Side-chain replacements in a minibinder against ATP synthase subunit delta

The starting design was a 69-residue minibinder that laid two helices against a largely helical surface of its target, ATP synthase subunit delta from Lactobacillales.

Target sequence: MVKYHKDIVKEASHFYAKAKYEGHLDQVTNEIQAILDGIQNTSTFRQLMHLEHVSYDKKLAVLESTFGHLSSETQEYLATFPSEDGSMNIVEALEAFLELYNANKLEIVSAIPLTDEQIERIAIAFQNKTEKEYDSWVNTVDPSVIGGVQLKTKEFLLDGTISNKLKQFKEKVSQTGLKR

Starting design: MKKELTEEEIEEIKKEFRKNAKKLKEILADILYEMKKNGGNPGKIFKKIFKDLLKASISYHQRMKKKKQ

Co-folded model of the target and the binder:
Amino acid sequence: MVKYHKDIVKEASHFYAKAKYEGHLDQVTNEIQAILDGIQNTSTFRQLMHLEHVSYDKKLAVLESTFGHLSSETQEYLATFPSEDGSMNIVEALEAFLELYNANKLEIVSAIPLTDEQIERIAIAFQNKTEKEYDSWVNTVDPSVIGGVQLKTKEFLLDGTISNKLKQFKEKVSQTGLKR
Amino acid sequence: MKKELTEEEIEEIKKEFRKNAKKLKEILADILYEMKKNGGNPGKIFKKIFKDLLKASISYHQRMKKKKQ
């Protein structure tokens, strides 16, 4: 996990909670990812966003002038980061939000498309078994999947021990989902 | 396919970017002043920055179009 300034973590958490409550989480996430990709894939843009002698407000103005179509939610989020010494970083603000989204996302991989009802039942069963709540879930179709469904989380990708426990749970969830 | 930006859509993005270009030049003036202090060639740097920012704008809109549906 990348270490961020205390103020970034605080504001990212507030914005994440607001976006979740208002039902805009996926829309805001897509926009923030697009902004981050635009910056990081463009070396002069990336360098410009990291200049410590340029105030945060000027960096934000460059970003807004470049894309020109930011949502009011994203503009409000990025405007909450005052920094007089230039240590506050737009890239870190974008990354902090995405880390929260990815930490709370459940990916359901299946060989065939699942109905919304099937997806919800699988997600609820997984959350009950693991005693963890996820704020978003997505069904990804991959015909090579063997044994019904595969469940992916950020934690699953980072820990092989968790992977073994989730394989056992995956088989149990598949039996339950198919019986309904 | 149908989710790729059309030439008409790219031209609209360029038109919108040009509307912001005067504002962007003003903002970049302070940044280019700092680059001149560090021995850069402001004219070449300015032109490269504009080209790269336009490229980033097109890439952003392409991603937003692909995710809209």
């Amino acid at each position: 996990m990348v270490k961020y300034h205390k103020d970034i973590v605080k504001e990212a958490s507030h914005f994440y909670a607001k976006a979740k409550y208002e039902g805009h989480l996926d829309q805001v996430t897509n926009e923030i990812q697009a902004i981050l990709d635009g910056i990081q894939n463009t070396s002069t843009f990336r360098q410009l966003m990291h200049l410590e002698h340029v105030s945060y407000d000027k960096k934000l103005a460059v970003l807004e002038s470049t894309f020109g179509h930011l949502s009011s939610e994203t503009q409000e989020y990025l405007a909450t980061f005052p920094s007089e010494d230039g240590s506050m970083n737009i890239v870190e603000a974008l990354e902090a939000f995405l880390e929260l989204y990815n930490a709370n996302k459940l990916e359901i991989v299946s060989a065939i498309p699942l109905t919304d009802e099937q997806i919800e039942r699988i997600a609820i069963a997984f959350q009950n078994k693991t005693e963890k709540e996820y704020d978003s879930w997505v069904n990804t179709v991959d015909p090579s999947v063997i044994g019904g469904v595969q469940l992916k989380t950020k934690e699953f990708l980072l820990d092989g021990t968790i992977s073994n426990k989730l394989k056992q749970f995956k088989e149990k969830v598949s039996q339950t989902g198919l019986k309904r | 396919m149908k989710k790729e930006l059309t030439e008409e859509e790219i031209e609209e993005i360029k038109k919108e970017f040009r509307k912001n270009a005067k504002k962007l030049k003003e903002i970049l003036a302070d940044i280019l002043y700092e680059m001149k202090k560090n021995g850069g060639n402001p004219g070449k740097i300015f032109k490269k920055i504009f080209k790269d920012l336009l490229k980033a704008s097109i890439s952003y809109h392409q991603r937003m179009k692909k995710k809209k549906q």

On the binder's first helix, Leu24 and Ile27 met target Val62, Ile31 touched target Leu48 and Val54, and Asp30 formed a salt bridge with target Lys58. On the second, Asp52 hydrogen-bonded to target Thr44, Leu53 and Ala56 rested on target Phe45, and Tyr60 lay among target Glu31, Ala34, Ile35 and Phe67. All structures and effects on binding described here were computational judgments, not measurements.

In trial 1, predicted binding after K23M/Y60H/M64H deteriorated sharply. The variant could not be placed reliably on the target. Binder Lys23 had only grazed target Ser65, whereas Tyr60 and Met64 had together covered target Glu31 and Ala34. Two fairly polar histidines may have covered that patch poorly, although no replacement was tested alone. The starting design remained the working design.

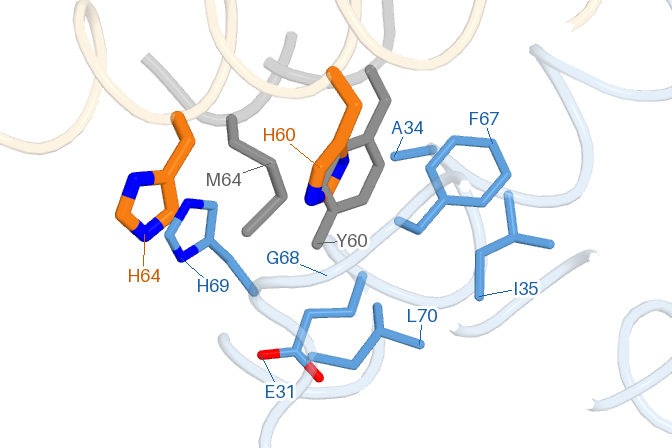
Y60H and M64H near target Glu31, Ala34, Ile35 and Phe67, with old side chains in gray, new ones in orange and target residues in blue. These views use one predicted model apiece and draw its polar contacts as dashes; the text goes by what most predictions agree on, which may be fewer bonds.

In trial 2, introducing I49L/R63F increased the binder's predicted affinity. Binder Leu49 settled against target Thr44 and Leu48, which isoleucine had scarcely reached. Binder Phe63 gave up the arginine's salt bridge to target Asp37, kept target Gln33 and Ala34, and added Asn30. Closer nonpolar packing apparently outweighed the lost charge pair, but the credit could not be divided. Both replacements entered the working design.

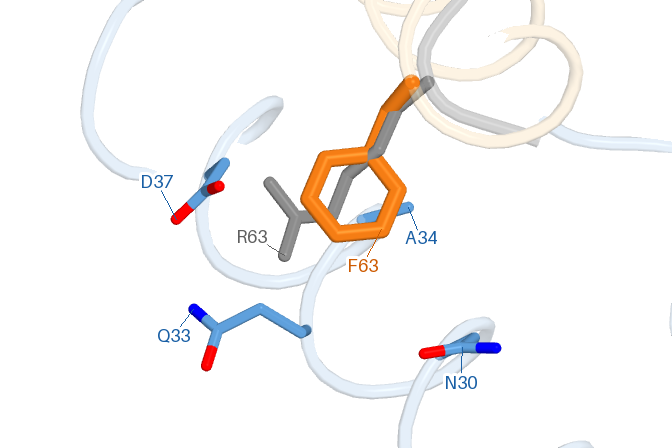
R63F beside target Asn30, Gln33, Ala34 and Asp37.

For the K48R variant of trial 3, computed affinity stayed level with that of the working design. Arginine leaned on target Thr44 just as lysine had. Both side chains are long and positively charged, and the guanidinium group found no additional partner. The binder kept Lys48.

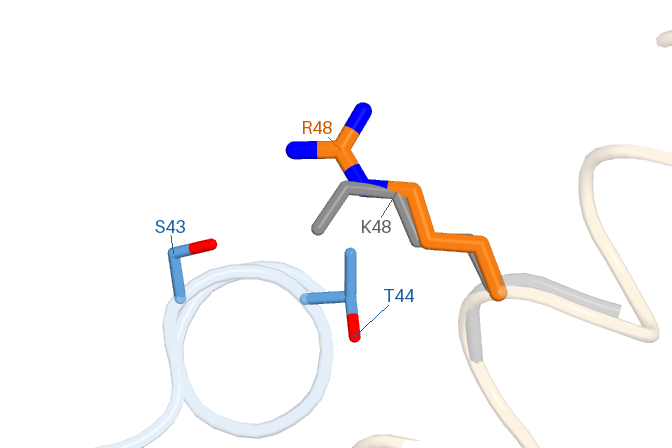
K48R beside target Ser43 and Thr44.

Our calculations for trial 4 indicated that D52A was roughly neutral toward complex formation. Binder Asp52 had touched target Thr42 and hydrogen-bonded to the backbone and side chain of target Thr44, while alanine simply rested against Thr44. The bonds may have done little more than repay the cost of stripping water from a carboxylate. Asp52 was retained.

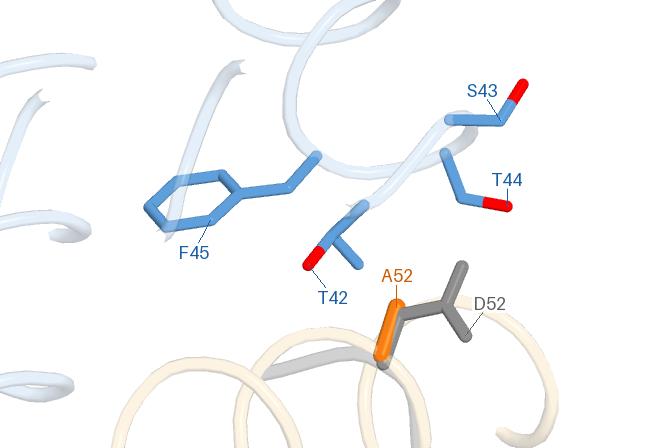
D52A with target Thr42, Ser43, Thr44 and Phe45.

Our reading of the prediction for E34S, in trial 5, was that it probably made no real difference. Binder Glu34 had lain against His53 in a target loop, and the shorter serine only brushed target His53 and Val54. That contact therefore seemed to contribute little, and the replacement was not adopted.

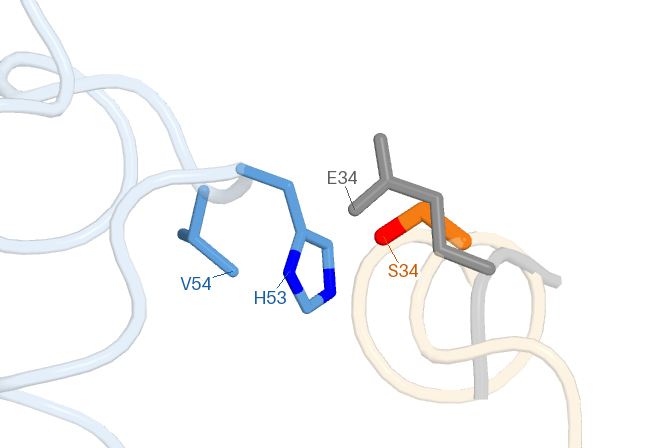
E34S near target His53 and Val54.

In trial 6, modelled binding after K48M/L53I remained comparable. Binder Met48 still met target Thr44, and Ile53 kept the leucine's target partners, Phe45, Val62 and Thr66. Nearby, binder Asp52 traded a hydrogen bond to target Thr44 for one to the backbone of Phe45. Position 48 appeared not to need a charge, and position 53 accepted a differently branched aliphatic group. Neither replacement was kept.

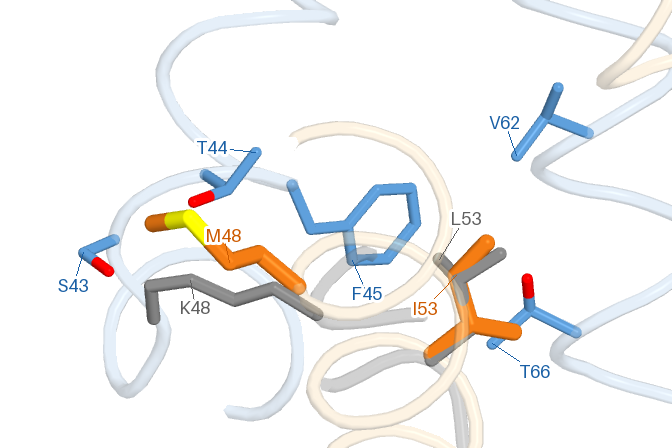
L53I and K48M with target Thr44, Phe45, Val62 and Thr66.

Introducing I31L/Y60M in trial 7 left predicted affinity essentially unchanged. Binder residue 31 shifted from target Leu48 and Val54 to Leu51. Binder Met60 preserved the tyrosine's contacts with target Ala34, Phe67 and Leu70, exchanging Ile35 for Glu31. This suggested that a long nonpolar side chain could stand in for the ring. The working design was left as it was.

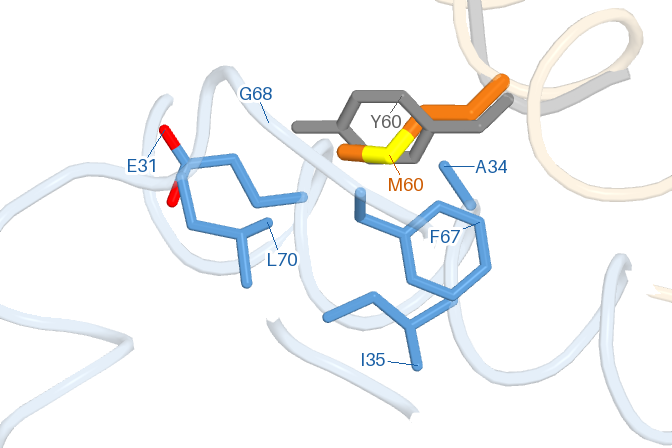
Y60M among target Glu31, Ala34, Ile35, Phe67 and Leu70.

For the S59I variant of trial 8, predicted affinity rose. Binder Ser59 had made no lasting contact, but isoleucine reached target Asp37 and Gly38, and elsewhere binder Ile31 picked up target Lys58. Glycine leaves an exposed patch on a helix, and the larger nonpolar side chain plausibly helped by covering it. S59I joined the working design.

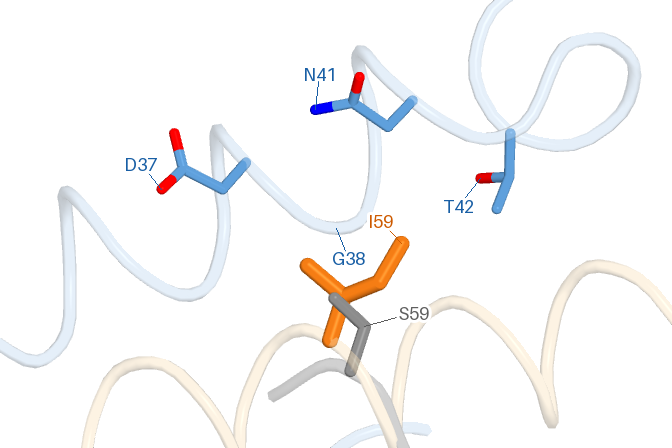
S59I with target Asp37, Gly38, Asn41 and Thr42.

In trial 9, our calculations indicated that S57K neither favored nor disfavored complex formation. Binder Ser57 had been in marginal contact with target Thr66 and Phe67, whereas lysine hydrogen-bonded to the backbone of both and lay along Thr66. Binder Phe17 meanwhile lost its contact with that threonine, which may have cancelled any benefit. The variant was set aside.

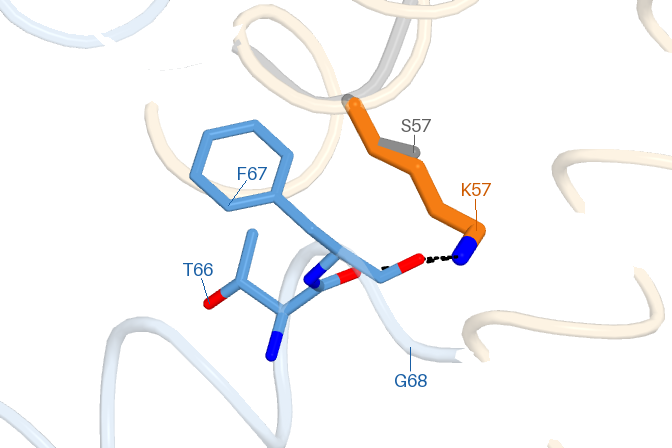
S57K beside target Thr66, Phe67 and Gly68.

K51E, in trial 10, probably made no real difference to computed affinity. Neither lysine nor glutamate at binder position 51 engaged the target consistently, which would explain why even a charge reversal had so little effect. Lys51 stayed in place.

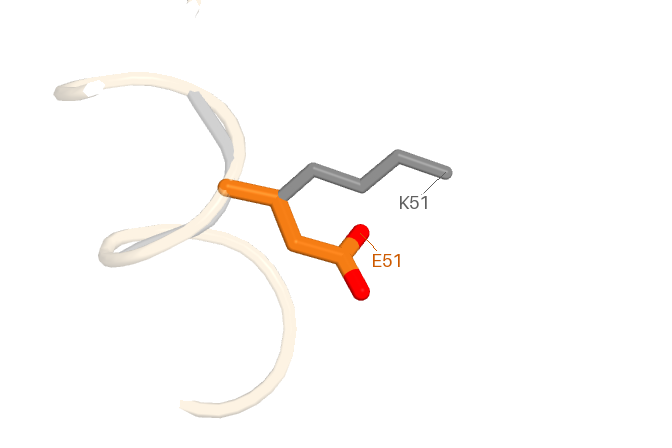
K51E on the binder, with no target residue near enough to be drawn.

In trial 11, predicted binding after E34R/A56L/Y60V deteriorated greatly, and no dependable bound arrangement emerged. Binder Ala56 had fitted against target Gly38, Phe45 and Phe67, where leucine may have been too bulky. Valine at binder position 60 may have been too short to span target Ala34, Phe67 and Leu70 as tyrosine and methionine had. Binder Glu34 had been peripheral, but no single cause could be isolated. All three replacements were discarded.

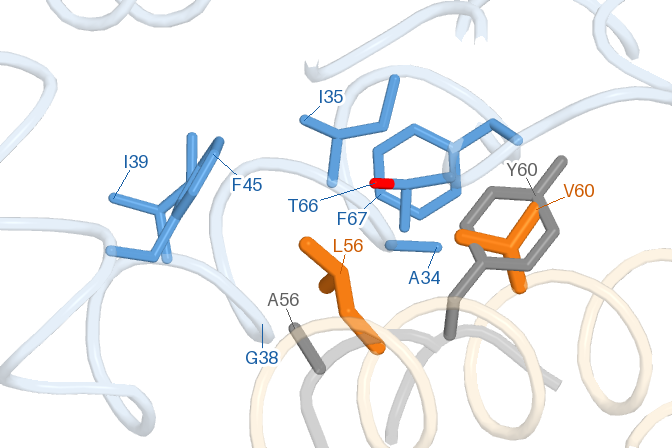
A56L and Y60V with target Ala34, Ile35, Gly38, Phe45 and Phe67.

Introducing I27Q/K55M/S57K in trial 12 increased predicted affinity. Binder Ile27 had by then touched only target Ala61, while glutamine also met Val62 and hydrogen-bonded to Ser65. Binder Met55 kept the contact with target Thr42, and Lys57 again bonded to the backbone of target Thr66 and Phe67. Elsewhere, binder Glu16, Leu28 and Glu34 gained contacts with target His69, Val62 and Val54, respectively. Since S57K alone had been neutral, the gain presumably required at least one of its companions, perhaps through better seating of the first helix. All three were carried forward.

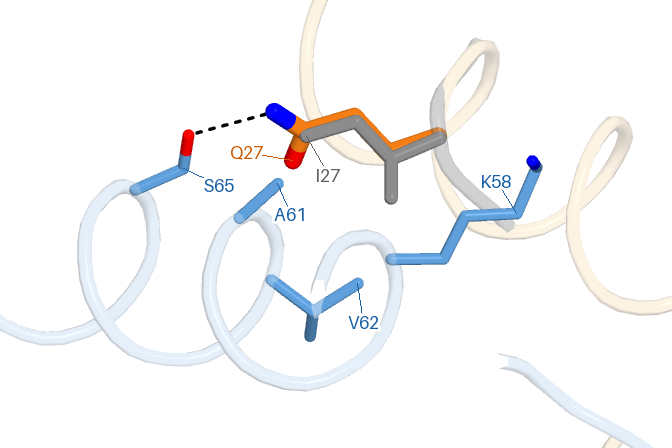
I27Q with target Lys58, Ala61, Val62 and Ser65.

For the Q27I/A56Y variant of trial 13, modelled affinity fell steeply. Restoring binder Ile27 removed the hydrogen bond to target Ser65. Binder Tyr56 touched target Gly38 but lost the alanine's contacts with Phe45 and Phe67, and binder Glu16, Asn20 and Leu24 also lost contacts. Isoleucine had been tolerated in earlier designs, so a ring too large for its space was the likelier cause, though it was not isolated. The pair was rejected.

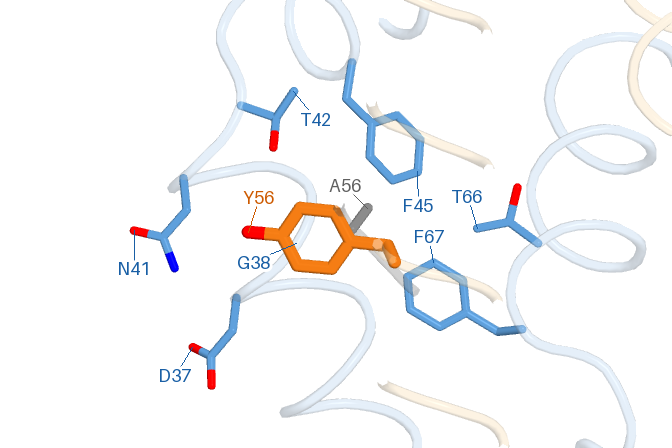
A56Y with target Gly38, Thr42, Phe45 and Phe67.

Our calculations for trial 14 indicated that Y60F was about neutral toward complex formation. Phenylalanine lost the hydrogen bond to target Glu31 but still lay against that residue and target Ala34, Ile35, Phe67 and Leu70. The value of binder position 60 thus seemed to lie in packing more than in the hydroxyl group. Tyr60 was retained.

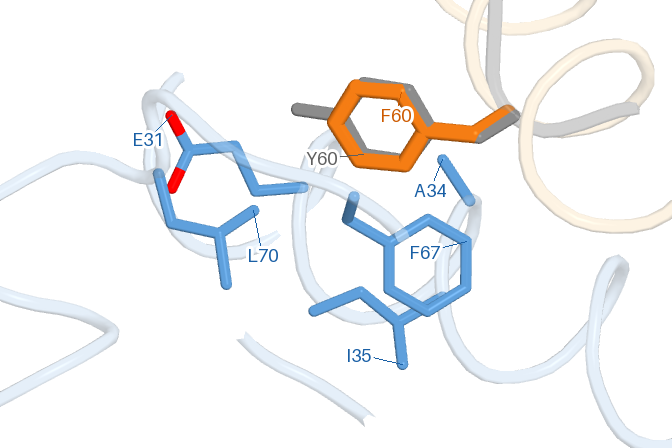
Y60F among target Glu31, Ala34, Ile35, Phe67 and Leu70.

We read the prediction for Q27K/K57H, in trial 15, as a probable large loss of affinity. Binder Lys27 still hydrogen-bonded to target Ser65 but no longer rested on Ala61 and Val62. Binder His57 kept a bond to the backbone of target Thr66, losing the packing there and the bond to Phe67. Binder Glu16, Asn20 and Leu24 lost the same contacts as in trial 13, suggesting a loosened first helix. Either replacement could have been responsible, and neither was kept.

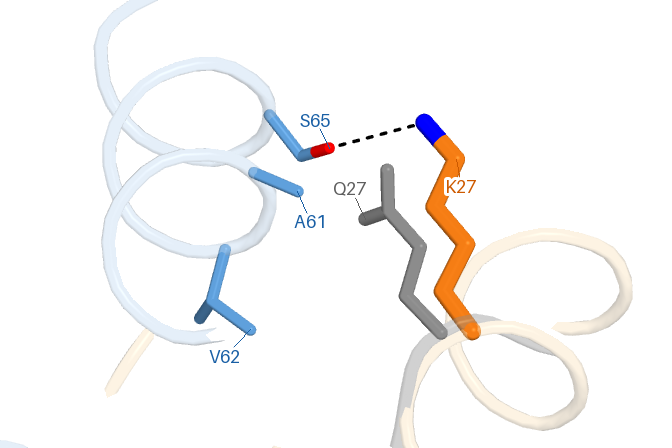
Q27K beside target Ala61, Val62 and Ser65.

In trial 16, computed binding after K57V deteriorated severely, leaving no trustworthy model of the complex. Valine's side chain cannot make the hydrogen bonds that binder Lys57 had made to the backbone of target Thr66 and Phe67. That loss was an incomplete explanation, since serine had done as well as lysine in trial 9. A branched nonpolar group may also have crowded the target backbone or kept water from it. Lys57 remained.

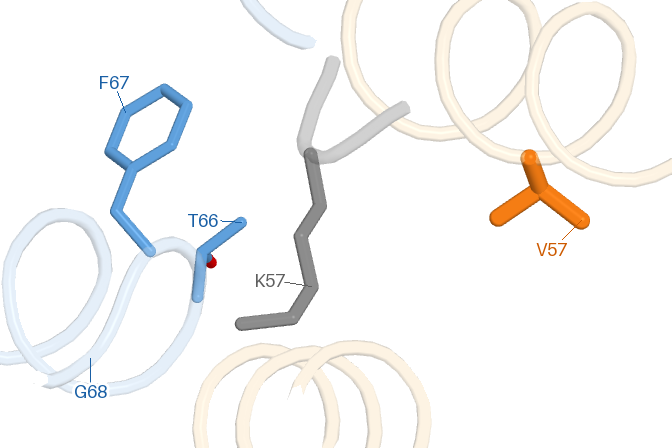
K57V, overlaid on the earlier design's pose, with target Thr66, Phe67 and Gly68.

Introducing L49G/F63L in trial 17 decreased predicted affinity. Binder Leu49 had covered target Thr44, Phe45 and Leu48, whereas glycine hardly reached Thr44. Binder Leu63 kept target Ala34 and gained Asp37 but released Asn30 and Gln33. Reduced packing at either site, or glycine's tendency to destabilize helices, could have accounted for the decline. The working design was unchanged.

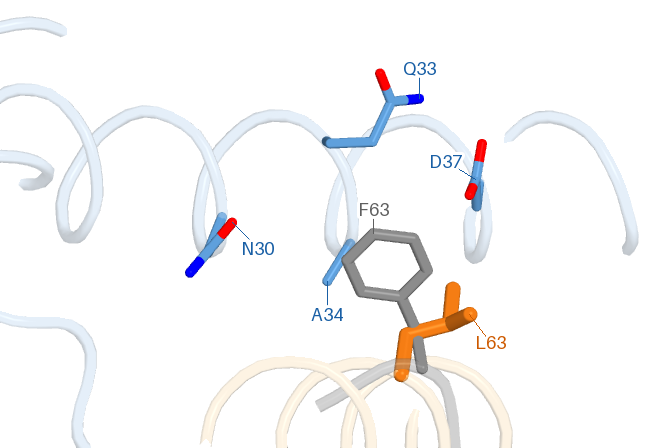
F63L beside target Asn30, Gln33, Ala34 and Asp37.

For the E16D/E34F/D52Y variant of trial 18, predicted affinity fell far below that of the working design, and the binder's placement became uncertain. All three original binder residues had made hydrogen bonds: Glu16 to target His69, Glu34 to the backbone of target Ser55, and Asp52 to target Ser43 and Thr44. Small residues had earlier been tolerated at binder positions 34 and 52, so aromatic bulk was a plausible but unproven cause. The replacements were dropped.

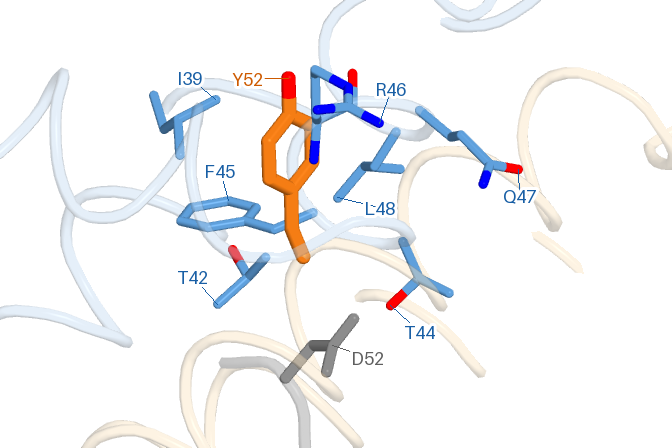
D52Y, overlaid on the earlier design's pose, with target Thr42, Thr44 and Phe45.

The best design overall came from trial 12. It carried I27Q/I49L/K55M/S57K/S59I/R63F and was predicted to bind far better than the starting design, with a confidently modelled interface.

Final design: MKKELTEEEIEEIKKEFRKNAKKLKEQLADILYEMKKNGGNPGKIFKKLFKDLLMAKIIYHQFMKKKKQ

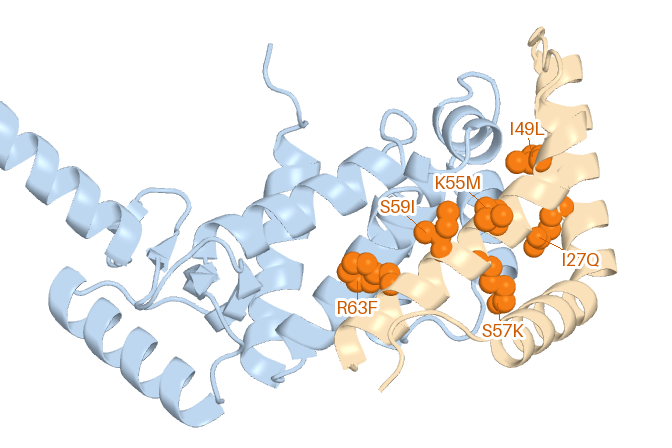
The final complex, with the target in pale blue, the binder in pale orange and side chains that differ from the start as orange spheres.

Taken together, the predictions favored a binder whose second helix presented nonpolar side chains matched in size to the target surface. These were leucine at 49 and leucine or isoleucine at 53 around target Phe45, a small alanine at 56 and isoleucine at 59 over target Gly38, and phenylalanine at 63 against target Asn30, Gln33 and Ala34. Binder position 60 suited tyrosine, phenylalanine or methionine, each able to reach target Phe67 and Leu70. Among polar residues, the favored combination included binder Gln27, which both packed and hydrogen-bonded near target Ser65, and Lys57, which bonded to the target backbone. Binder positions 48 and 51 were permissive, and 34 and 52 accepted small residues.

The predictions most directly disfavored valine at binder position 57. On evidence from combined replacements only, they also argued against bulk at 56, histidine or valine at 60, glycine at 49, aromatic residues at 34 and 52, and lysine at 27 paired with histidine at 57.